# Shaping a minibinder for a LysR-type protein

Target, an HTH lysR-type domain-containing protein from Enterobacteriaceae: MTTSRLHSLDIRLLRAFAVVAEENNISRAAQRLFISQPPLTRHIRHLEAQLGVTLFQRHSKGLILTDAGREVLEMIQPLLVLQNARWRH

Starting binder, 90 residues: SEDLEEELIAILNANPALYDLVIKLMLDLLIEFVLGGKKSEEEMIEEIYEEVEEIAEEEGVDEEEEEIIEEVLEEYVRYMRRIKRRRRRR

Co-folded model of the target and the binder:
């Protein structure tokens, strides 16, 4: 099981998730990430499937984090720090 | 005394192949923690030691570096557990 995971979860998906959480808006997040909205939506759904949780819910003012989404956002911070540090030679 | 993150970053910057392996381990731990909840913290920590020991042999990581990596990964498991426990009200 663990040995046959085919790299379906990419750390870049975690970064995309964090940007969507900051913007509360898929279109603005896509602009920040320099990608279009459809692949961003697919990245978020892929992440949700891999983690077995729903990360966002619709609200009158856009997307907001679910309780699980807030927990996951905190849990990924150490990974995002390591990703950011990769280029500090 | 508590900047394990900085120590790990220094180790990973010195060994890019190790960086990819450590990131993969952290992602696996995240997935297992969020998805399952079946493994105890102790079982996850045992897996950390087994996996890091294997990596250290393959990549030539010394004992001190191996211990730092293991300690950071243990701290990550405890960090995720603390987040889950904070969700409960008092």
């Amino acid at each position: 099981m663990t040995t046959s995971r085919l790299h379906s979860l990419d750390i870049r998906l975690l970064r995309a998730f964090a940007v969507v959480a900051e913007e509360n808006n898929i279109s603005r997040a896509a602009q920040r990430l320099f990608i279009s909205q459809p692949p961003l939506t697919r990245h978020i759904r892929h992440l949700e499937a891999q983690l077995g949780v729903t990360l966002f819910q619709r609200h009158s003012k856009g997307l907001i984090l679910t309780d699980a989404g807030r927990e996951v956002l905190e849990m990924i911070q150490p990974l995002l720090v390591l990703q950011n540090a990769r280029w500090r030679h | 005394s508590e900047d394990l993150e900085e120590e790990l970053i220094a180790i990973l910057n010195a060994n890019p192949a190790l960086y990819d392996l450590v990131i993969k381990l952290m992602l696996d731990l995240l997935i297992e923690f969020v998805l399952g909840g079946k493994k105890s913290e102790e079982e996850m920590i045992e897996e950390i030691y087994e996996e890091v020991e294997e990596i250290a042999e393959e990549e030539g990581v010394d004992e001190e570096e191996e211990e730092i990596i293991e300690e950071v990964l243990e701290e990550y498991v405890r960090y995720m557990r603390r987040i889950k426990r904070r969700r409960r009200r008092r």

The site is largely helical. Its hydrophobic surface includes target Leu9, Ile11, Leu14, Leu51, Met75, Pro78, Leu79 and Leu82, bordered by charged target residues Arg5, Glu71 and Glu74. Below, residues not marked as the target's belong to the binder.

All structures and binding effects here are computed rather than measured. Each variant is made from, and compared with, the baseline: the best design so far.

## The hydrophobic face and its borders

Is leucine in place of Val34, with valine in place of Ile83, an improvement or a regression? Val34 touches target Leu51, Val53 and Val72; Ile83 touches target Glu71, Glu74 and Met75. Neither: predicted binding is on par. Contacts with target Val53 and Glu71 drop away, but both side chains stay aliphatic, which may suffice.

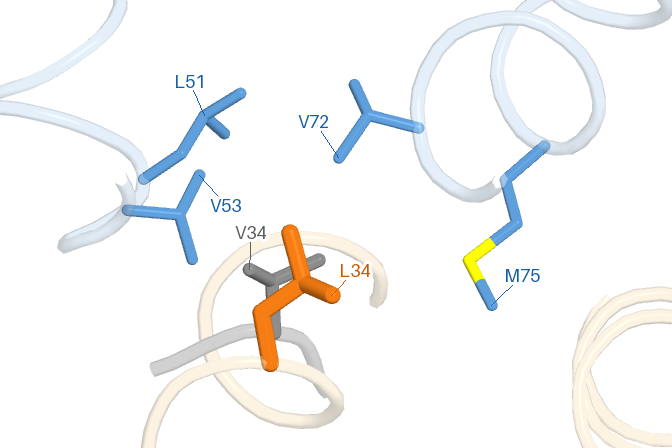
Leucine (orange) in place of Val34 (gray), with target Leu51, Val53 and Val72 (blue). In every panel, a dashed line is a polar contact in that particular model; only those that persist from model to model count as bonds in the text.

Is a variant with valine in place of Leu8, leucine in place of Ile31 and phenylalanine in place of both Lys84 and Arg87 worth making for tighter binding? Leu8 meets target Leu82 and Ile31 target Leu9, while both basic residues meet target Glu71. Probably not; predicted binding is unchanged. The Lys84 salt bridge disappears, perhaps offset by Leu31 reaching target Leu6 and Phe87 spreading onto target Arg70 and Glu74.

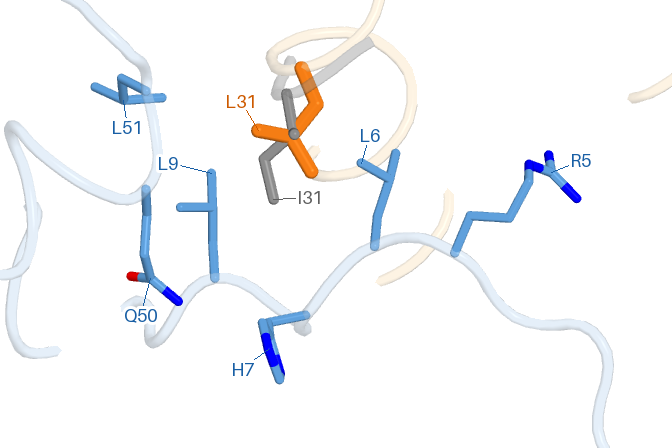
Leucine in place of Ile31, near target Leu6 and Leu9.

Is alanine in place of Ile83, with lysine in place of Arg86, favourable or unfavourable? Ile83 rests on target Glu71, Glu74 and Met75, and Arg86 pairs with target Glu74. The prediction is neutral. Both new residues contact only target Glu74, with lysine preserving the salt bridge, so isoleucine's bulk seems dispensable.

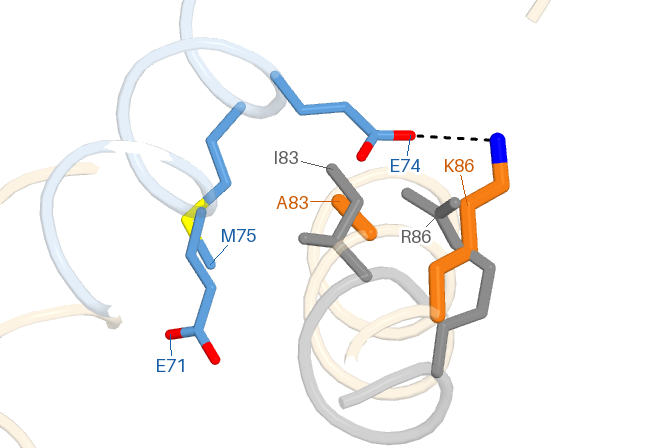
Alanine and lysine in place of Ile83 and Arg86, near target Glu74.

Would tyrosine in place of Leu8 and lysine in place of Leu27 weaken binding? Leu8 touches target Leu82; Leu27 sits among target Leu9, Leu14 and Leu79. No, the variant is expected to bind about as well. Tyr8 keeps its partner. Lys27 loses target Leu14 but hydrogen-bonds to the backbone of target Leu9, possibly compensating.

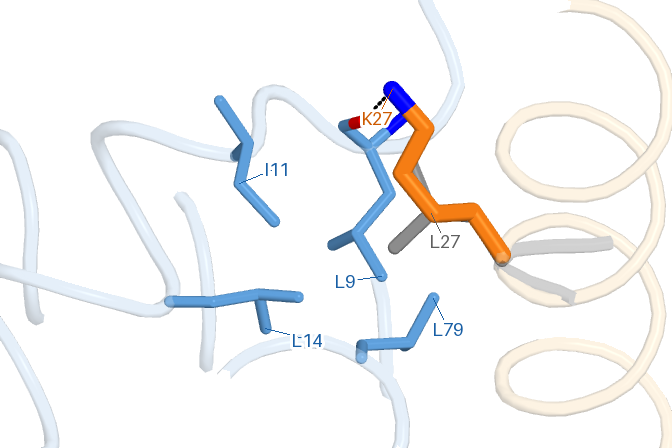
Lysine in place of Leu27, near target Leu9, Leu14 and Leu79.

## Binder helix 4

Does tyrosine in place of Met80, with lysine in place of Arg87, improve binding or set it back? The originals touch target Met75 and Glu71, respectively. A regression is predicted. Tyr80 hydrogen-bonds to the backbone of target Met75, while Tyr76 loses that bond and Tyr79 its packing there. The ring may crowd its neighbours, though neither substitution is tested alone.

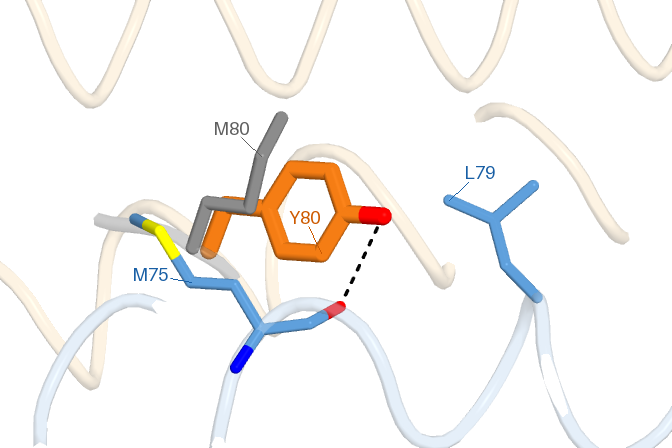
Tyrosine in place of Met80, near target Met75 and Leu79.

Is phenylalanine in place of Tyr76, with valine in place of Ile83, worth synthesizing? Tyr76 touches target Pro78 and bonds to the backbone of target Met75, a residue Ile83 also contacts. Probably not; modelled binding holds level. Val83 keeps isoleucine's partners, and Phe76 trades the hydrogen bond for contact with target Leu79, suggesting the hydroxyl is optional.

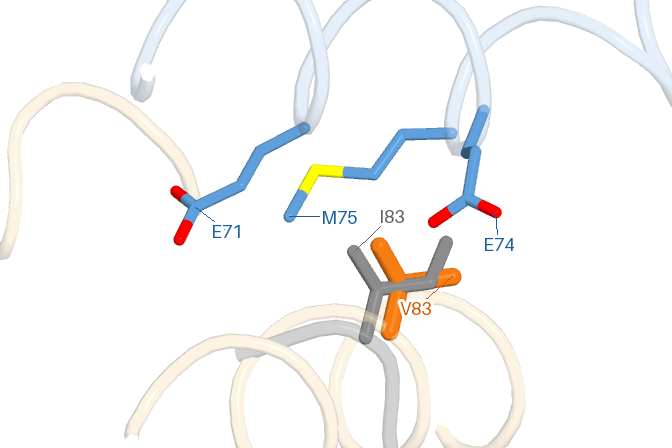
Valine in place of Ile83, near target Glu71, Glu74 and Met75.

Are arginine in place of Lys84 and leucine in place of Arg87 favourable or unfavourable? Both originals contact target Glu71, Lys84 through a salt bridge. The pair is predicted to be favourable and enters the baseline. Arg84 only grazes the target, while Leu87 rests against target Glu71 and Arg88 takes over the salt bridge. This rearrangement may suit the acidic edge better, but neither substitution can be credited alone.

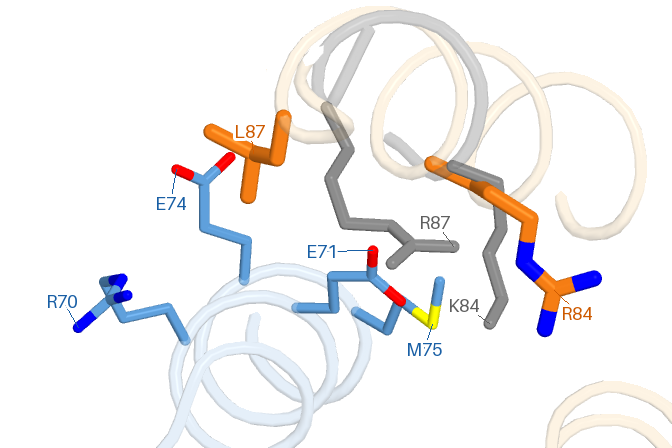
Arginine and leucine in place of Lys84 and Arg87, near target Glu71.

## Binder helix 2 and its surroundings

Would alanine in place of Asn13 and methionine in place of Leu35 reduce binding? Asn13 has no steady partner, and Leu35 touches target Leu51. No, computed binding is similar. Ala13 reaches target His89, and Met35 apparently does the same hydrophobic job as leucine.

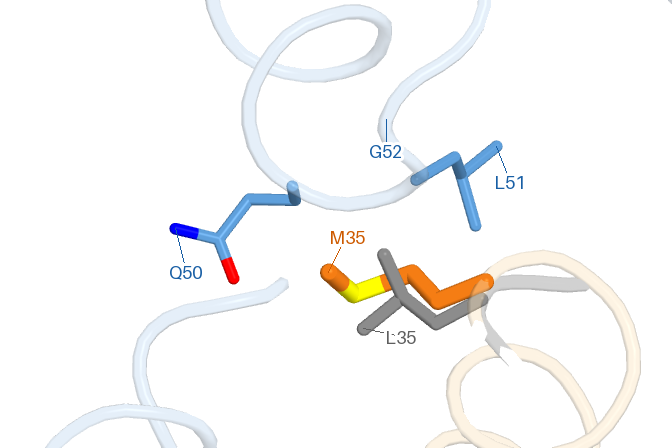
Methionine in place of Leu35, near target Leu51.

Is tryptophan in place of Lys24, with tyrosine in place of Leu27, a step forward or back? Lys24 brushes target Arg5 and Ser8; Leu27 contacts target Leu14 and Leu79. Neither, by prediction. Trp24 covers target Leu6 and Leu9, and Tyr27 hydrogen-bonds to target Gln50 but leaves target Leu79. Gains and losses may cancel.

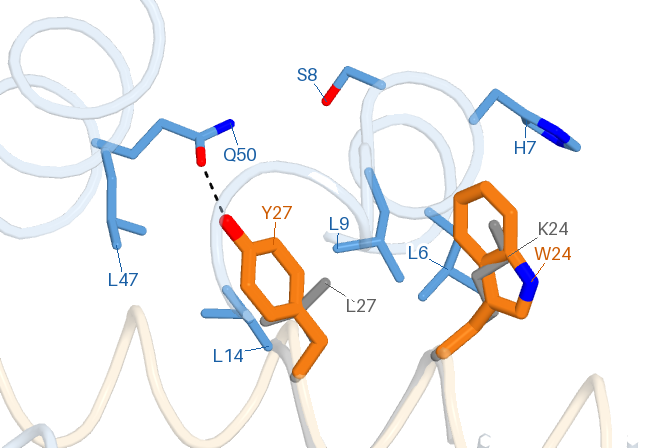
Tryptophan and tyrosine in place of Lys24 and Leu27, near target Leu6, Leu9 and Gln50.

Is it worth combining valine in place of Leu12, proline in place of Asp28, valine in place of Ile45 and glutamine in place of Glu75? Leu12 touches target Leu82, Asp28 pairs with target Arg5, and the others lack steady contacts. Probably not; expected binding is unchanged. Val12 keeps its partner, and Pro28 meets target Leu6, perhaps balancing the lost salt bridge.

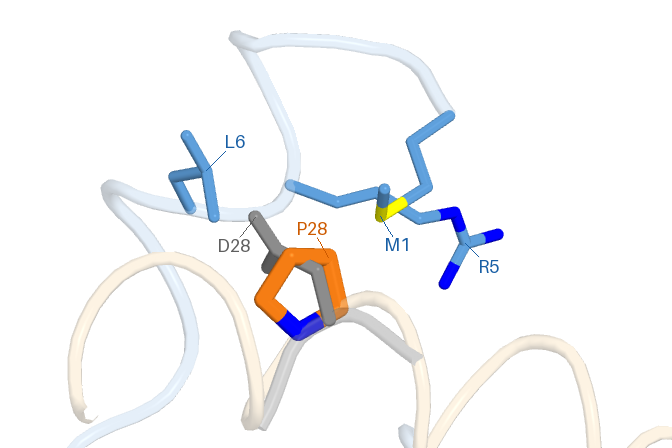
Proline in place of Asp28, near target Arg5 and Leu6.

Does arginine in place of Leu35, with phenylalanine in place of Ile83, help or hinder binding? Leu35 lies against target Leu51, and Ile83 against target Glu74 and Met75. The prediction is unfavourable. Arg35 bonds to the backbone of target Ala49 and Gln50, and Phe83 adds target Glu71, but Arg86 loses its salt bridge. The ring might disturb that pairing, although either substitution could be responsible.

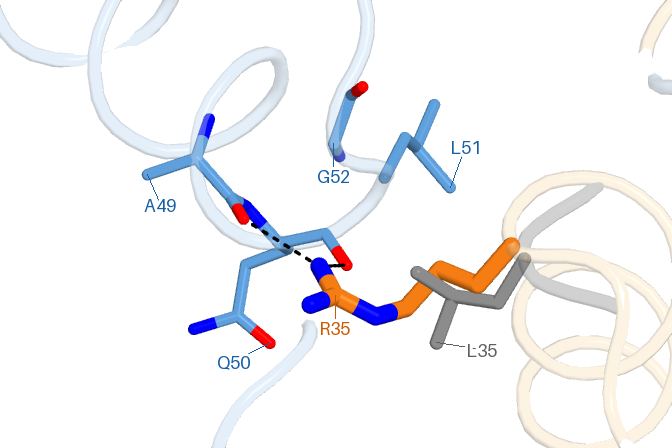
Arginine in place of Leu35, near target Ala49, Gln50 and Leu51.

Would binding suffer with phenylalanine in place of both Leu8 and Leu35, arginine in place of Lys24 and isoleucine in place of Leu27? Together the leucines touch target Leu14, Leu51, Leu79 and Leu82, while Lys24 skims the surface. No, modelled binding is comparable. Arg24 bonds to the backbone of target Leu6, and the other replacements seem to preserve enough hydrophobic packing.

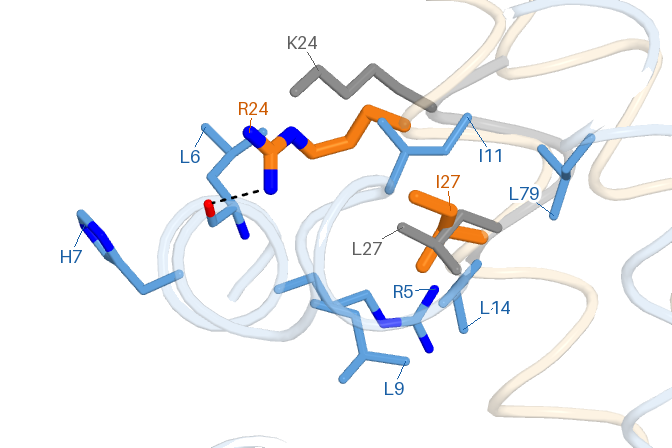
Arginine and isoleucine in place of Lys24 and Leu27, near target Leu6 and Leu9.

## The target's N-terminal region and adjoining helices

Are lysine in place of Leu12, methionine in place of Ile23, tryptophan in place of Asp28 and histidine in place of Tyr79 an improvement or a regression? Leu12 and Ile23 touch target Leu82, Asp28 pairs with target Arg5, and Tyr79 contacts target Glu74, Met75 and Pro78. An improvement is predicted, and all four join the baseline. Lys12 keeps its partner, Met23 reaches target Ile11 and Leu79, Trp28 meets target Met1, and His79 bonds to the backbone of target Met75. Broader hydrophobic coverage may explain the joint gain.

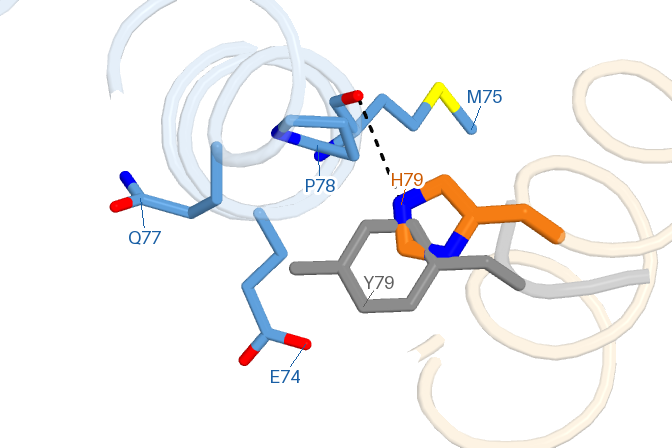
Histidine in place of Tyr79, near target Met75 and Pro78.

Is glutamate in place of both Ile31 and Arg88 worth making? Ile31 now touches target Gln50, and Arg88 pairs with target Glu71. No, predicted binding is worse. Glu31 hydrogen-bonds to target Ser8 but brings charge against target Leu9, while Glu88 loses contact, plausibly repelled by the acidic edge.

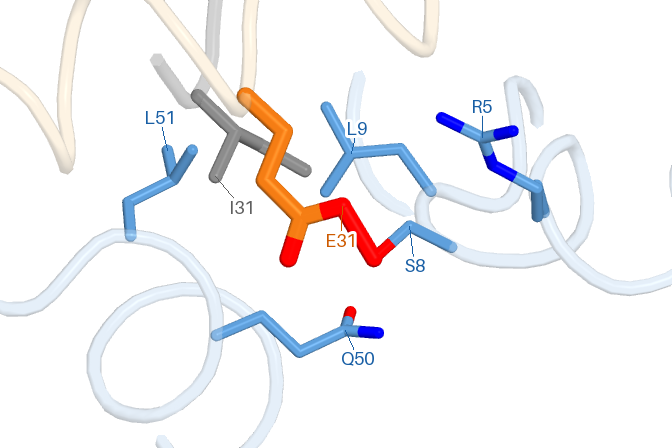
Glutamate in place of Ile31, near target Ser8 and Leu9.

Are phenylalanine in place of Met23, arginine in place of both Leu27 and Glu59, and aspartate in place of Glu58 favourable or unfavourable? Met23 and Leu27 share target Ile11; Glu58 and Glu59 hydrogen-bond to target Thr3 and His7. Unfavourable, as modelled. Phe23 keeps methionine's partners and Arg27 bonds to target Ser8 and Leu9, but both glutamate bonds vanish, which may contribute.

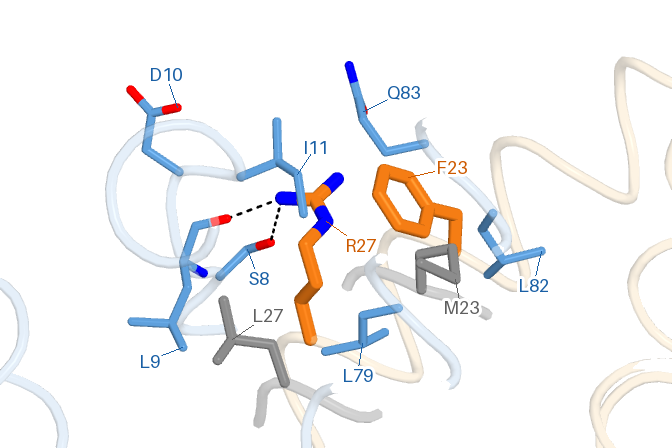
Phenylalanine and arginine in place of Met23 and Leu27, near target Leu9, Ile11 and Leu79.

Would lysine in place of Leu35 and isoleucine in place of Leu87 loosen binding? These leucines touch target Leu51 and Glu71, respectively. No, about equal binding is expected. Both contacts persist, with lysine's carbon chain presumably standing in for leucine.

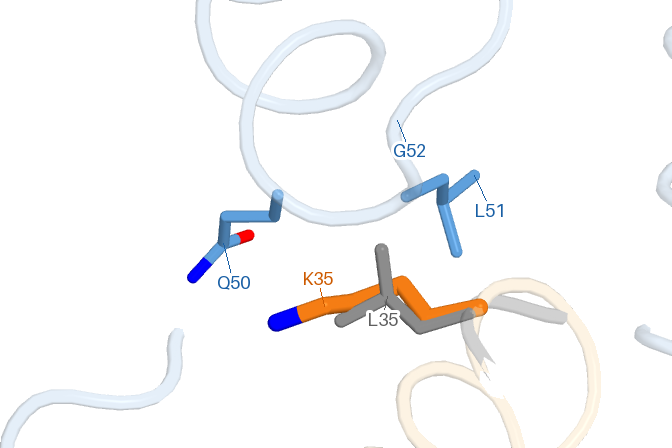
Lysine in place of Leu35, near target Leu51.

Do alanine in place of both Leu27 and Glu58, methionine in place of Leu30 and threonine in place of Val34 bring a gain or a loss? Leu27 touches target Leu9, Ile11 and Leu14; Leu30 and Val34 share target Leu51; Glu58 bonds to target Thr3. A large loss is predicted. Ala27 retains only target Leu9, Met30 shifts from target Met75 to target Leu14, and Ala58 disengages. Thinner, more polar central packing is a likely contributor.

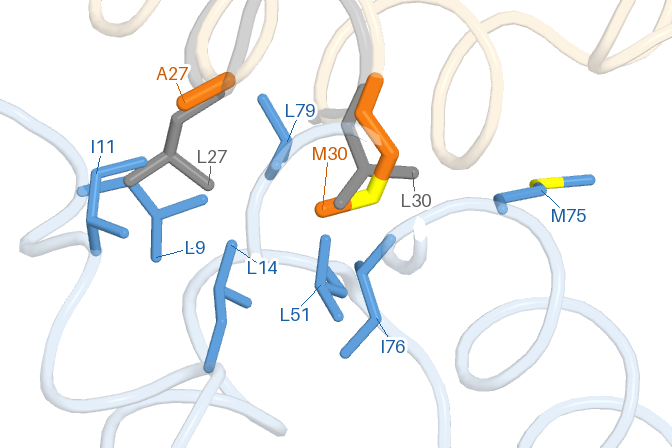
Alanine and methionine in place of Leu27 and Leu30, near target Leu9, Leu14 and Leu51.

Do glycine in place of Lys12, isoleucine in place of Leu21, lysine in place of Glu54 and asparagine in place of Glu59 merit synthesis? Lys12 touches target Leu82, Glu59 bonds to target His7, and the others make glancing contacts. No, weaker binding is expected. None of the replacements holds a steady contact, and glycine may also loosen helix 1.

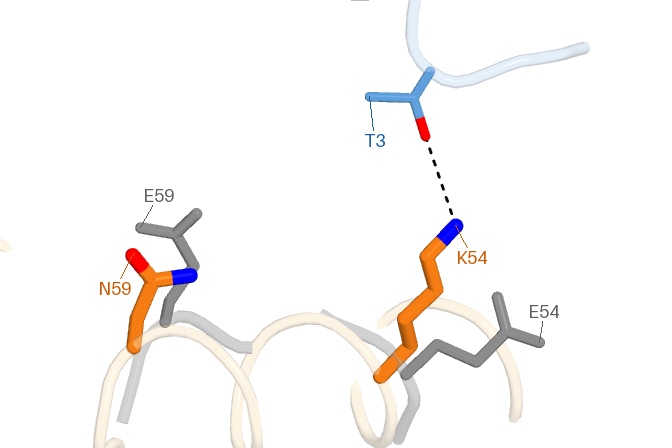
Lysine and asparagine in place of Glu54 and Glu59, with target Thr3 and the old binder overlaid on the new pose.

Would a variant with tyrosine in place of Met23 and glutamine in place of Leu25 bind less well? Met23 contacts target Ile11 and Leu79, and Leu25 target Leu6. Yes, it is predicted to. Tyr23 bonds to the backbone of target Leu79 but leaves target Ile11, and Gln25 disengages. The new bond probably cannot repay the lost packing.

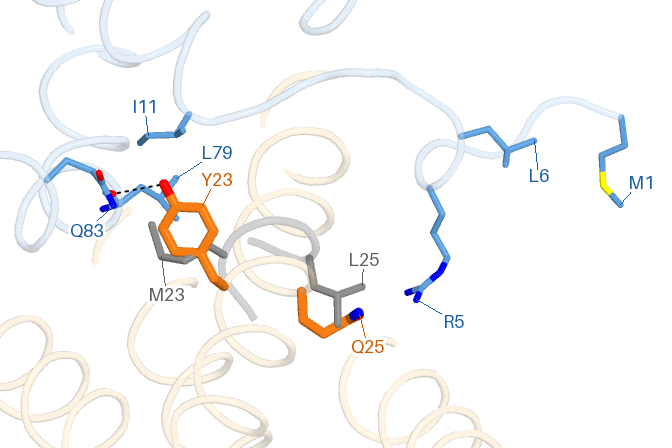
Tyrosine and glutamine in place of Met23 and Leu25, near target Leu6, Ile11 and Leu79.

## The whole interface

The best design carries Lys12, Met23, Trp28, His79, Arg84 and Leu87. Its interface is confidently modelled, and its predicted binding is far better than the starting binder's.

Final binder: SEDLEEELIAIKNANPALYDLVMKLMLWLLIEFVLGGKKSEEEMIEEIYEEVEEIAEEEGVDEEEEEIIEEVLEEYVRHMRRIRRRLRRR

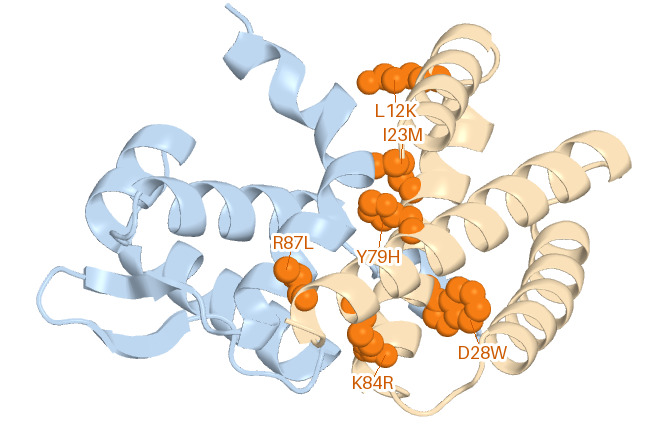
The final complex, with the target pale blue, the binder pale orange and changed side chains as orange spheres.

The predictions favour a hydrophobic face on helix 2, where positions 23, 26, 27, 30, 33 and 34 cover the target's nonpolar surface. Position 27 accepts several sizeable side chains, and position 35 is also permissive. Helix 1 adds packing on target Pro78 and Leu82.

On helix 4, they favour rings at 76 and 79, methionine at 80 and a small or medium aliphatic residue at 83, with positive charges at 86 and 88 facing target Glu74 and Glu71. Near the target's N terminus, they favour keeping hydrophobic Leu25 and Trp28 and the hydrogen-bonding glutamates at 58 and 59.

The warnings all come from combined substitutions, so individual blame is uncertain. The predictions argue against thinning the central packing, putting aromatic rings at 23, 80 or 83, placing acids at 31 or 88, and giving up the hydrogen bonds from helix 3.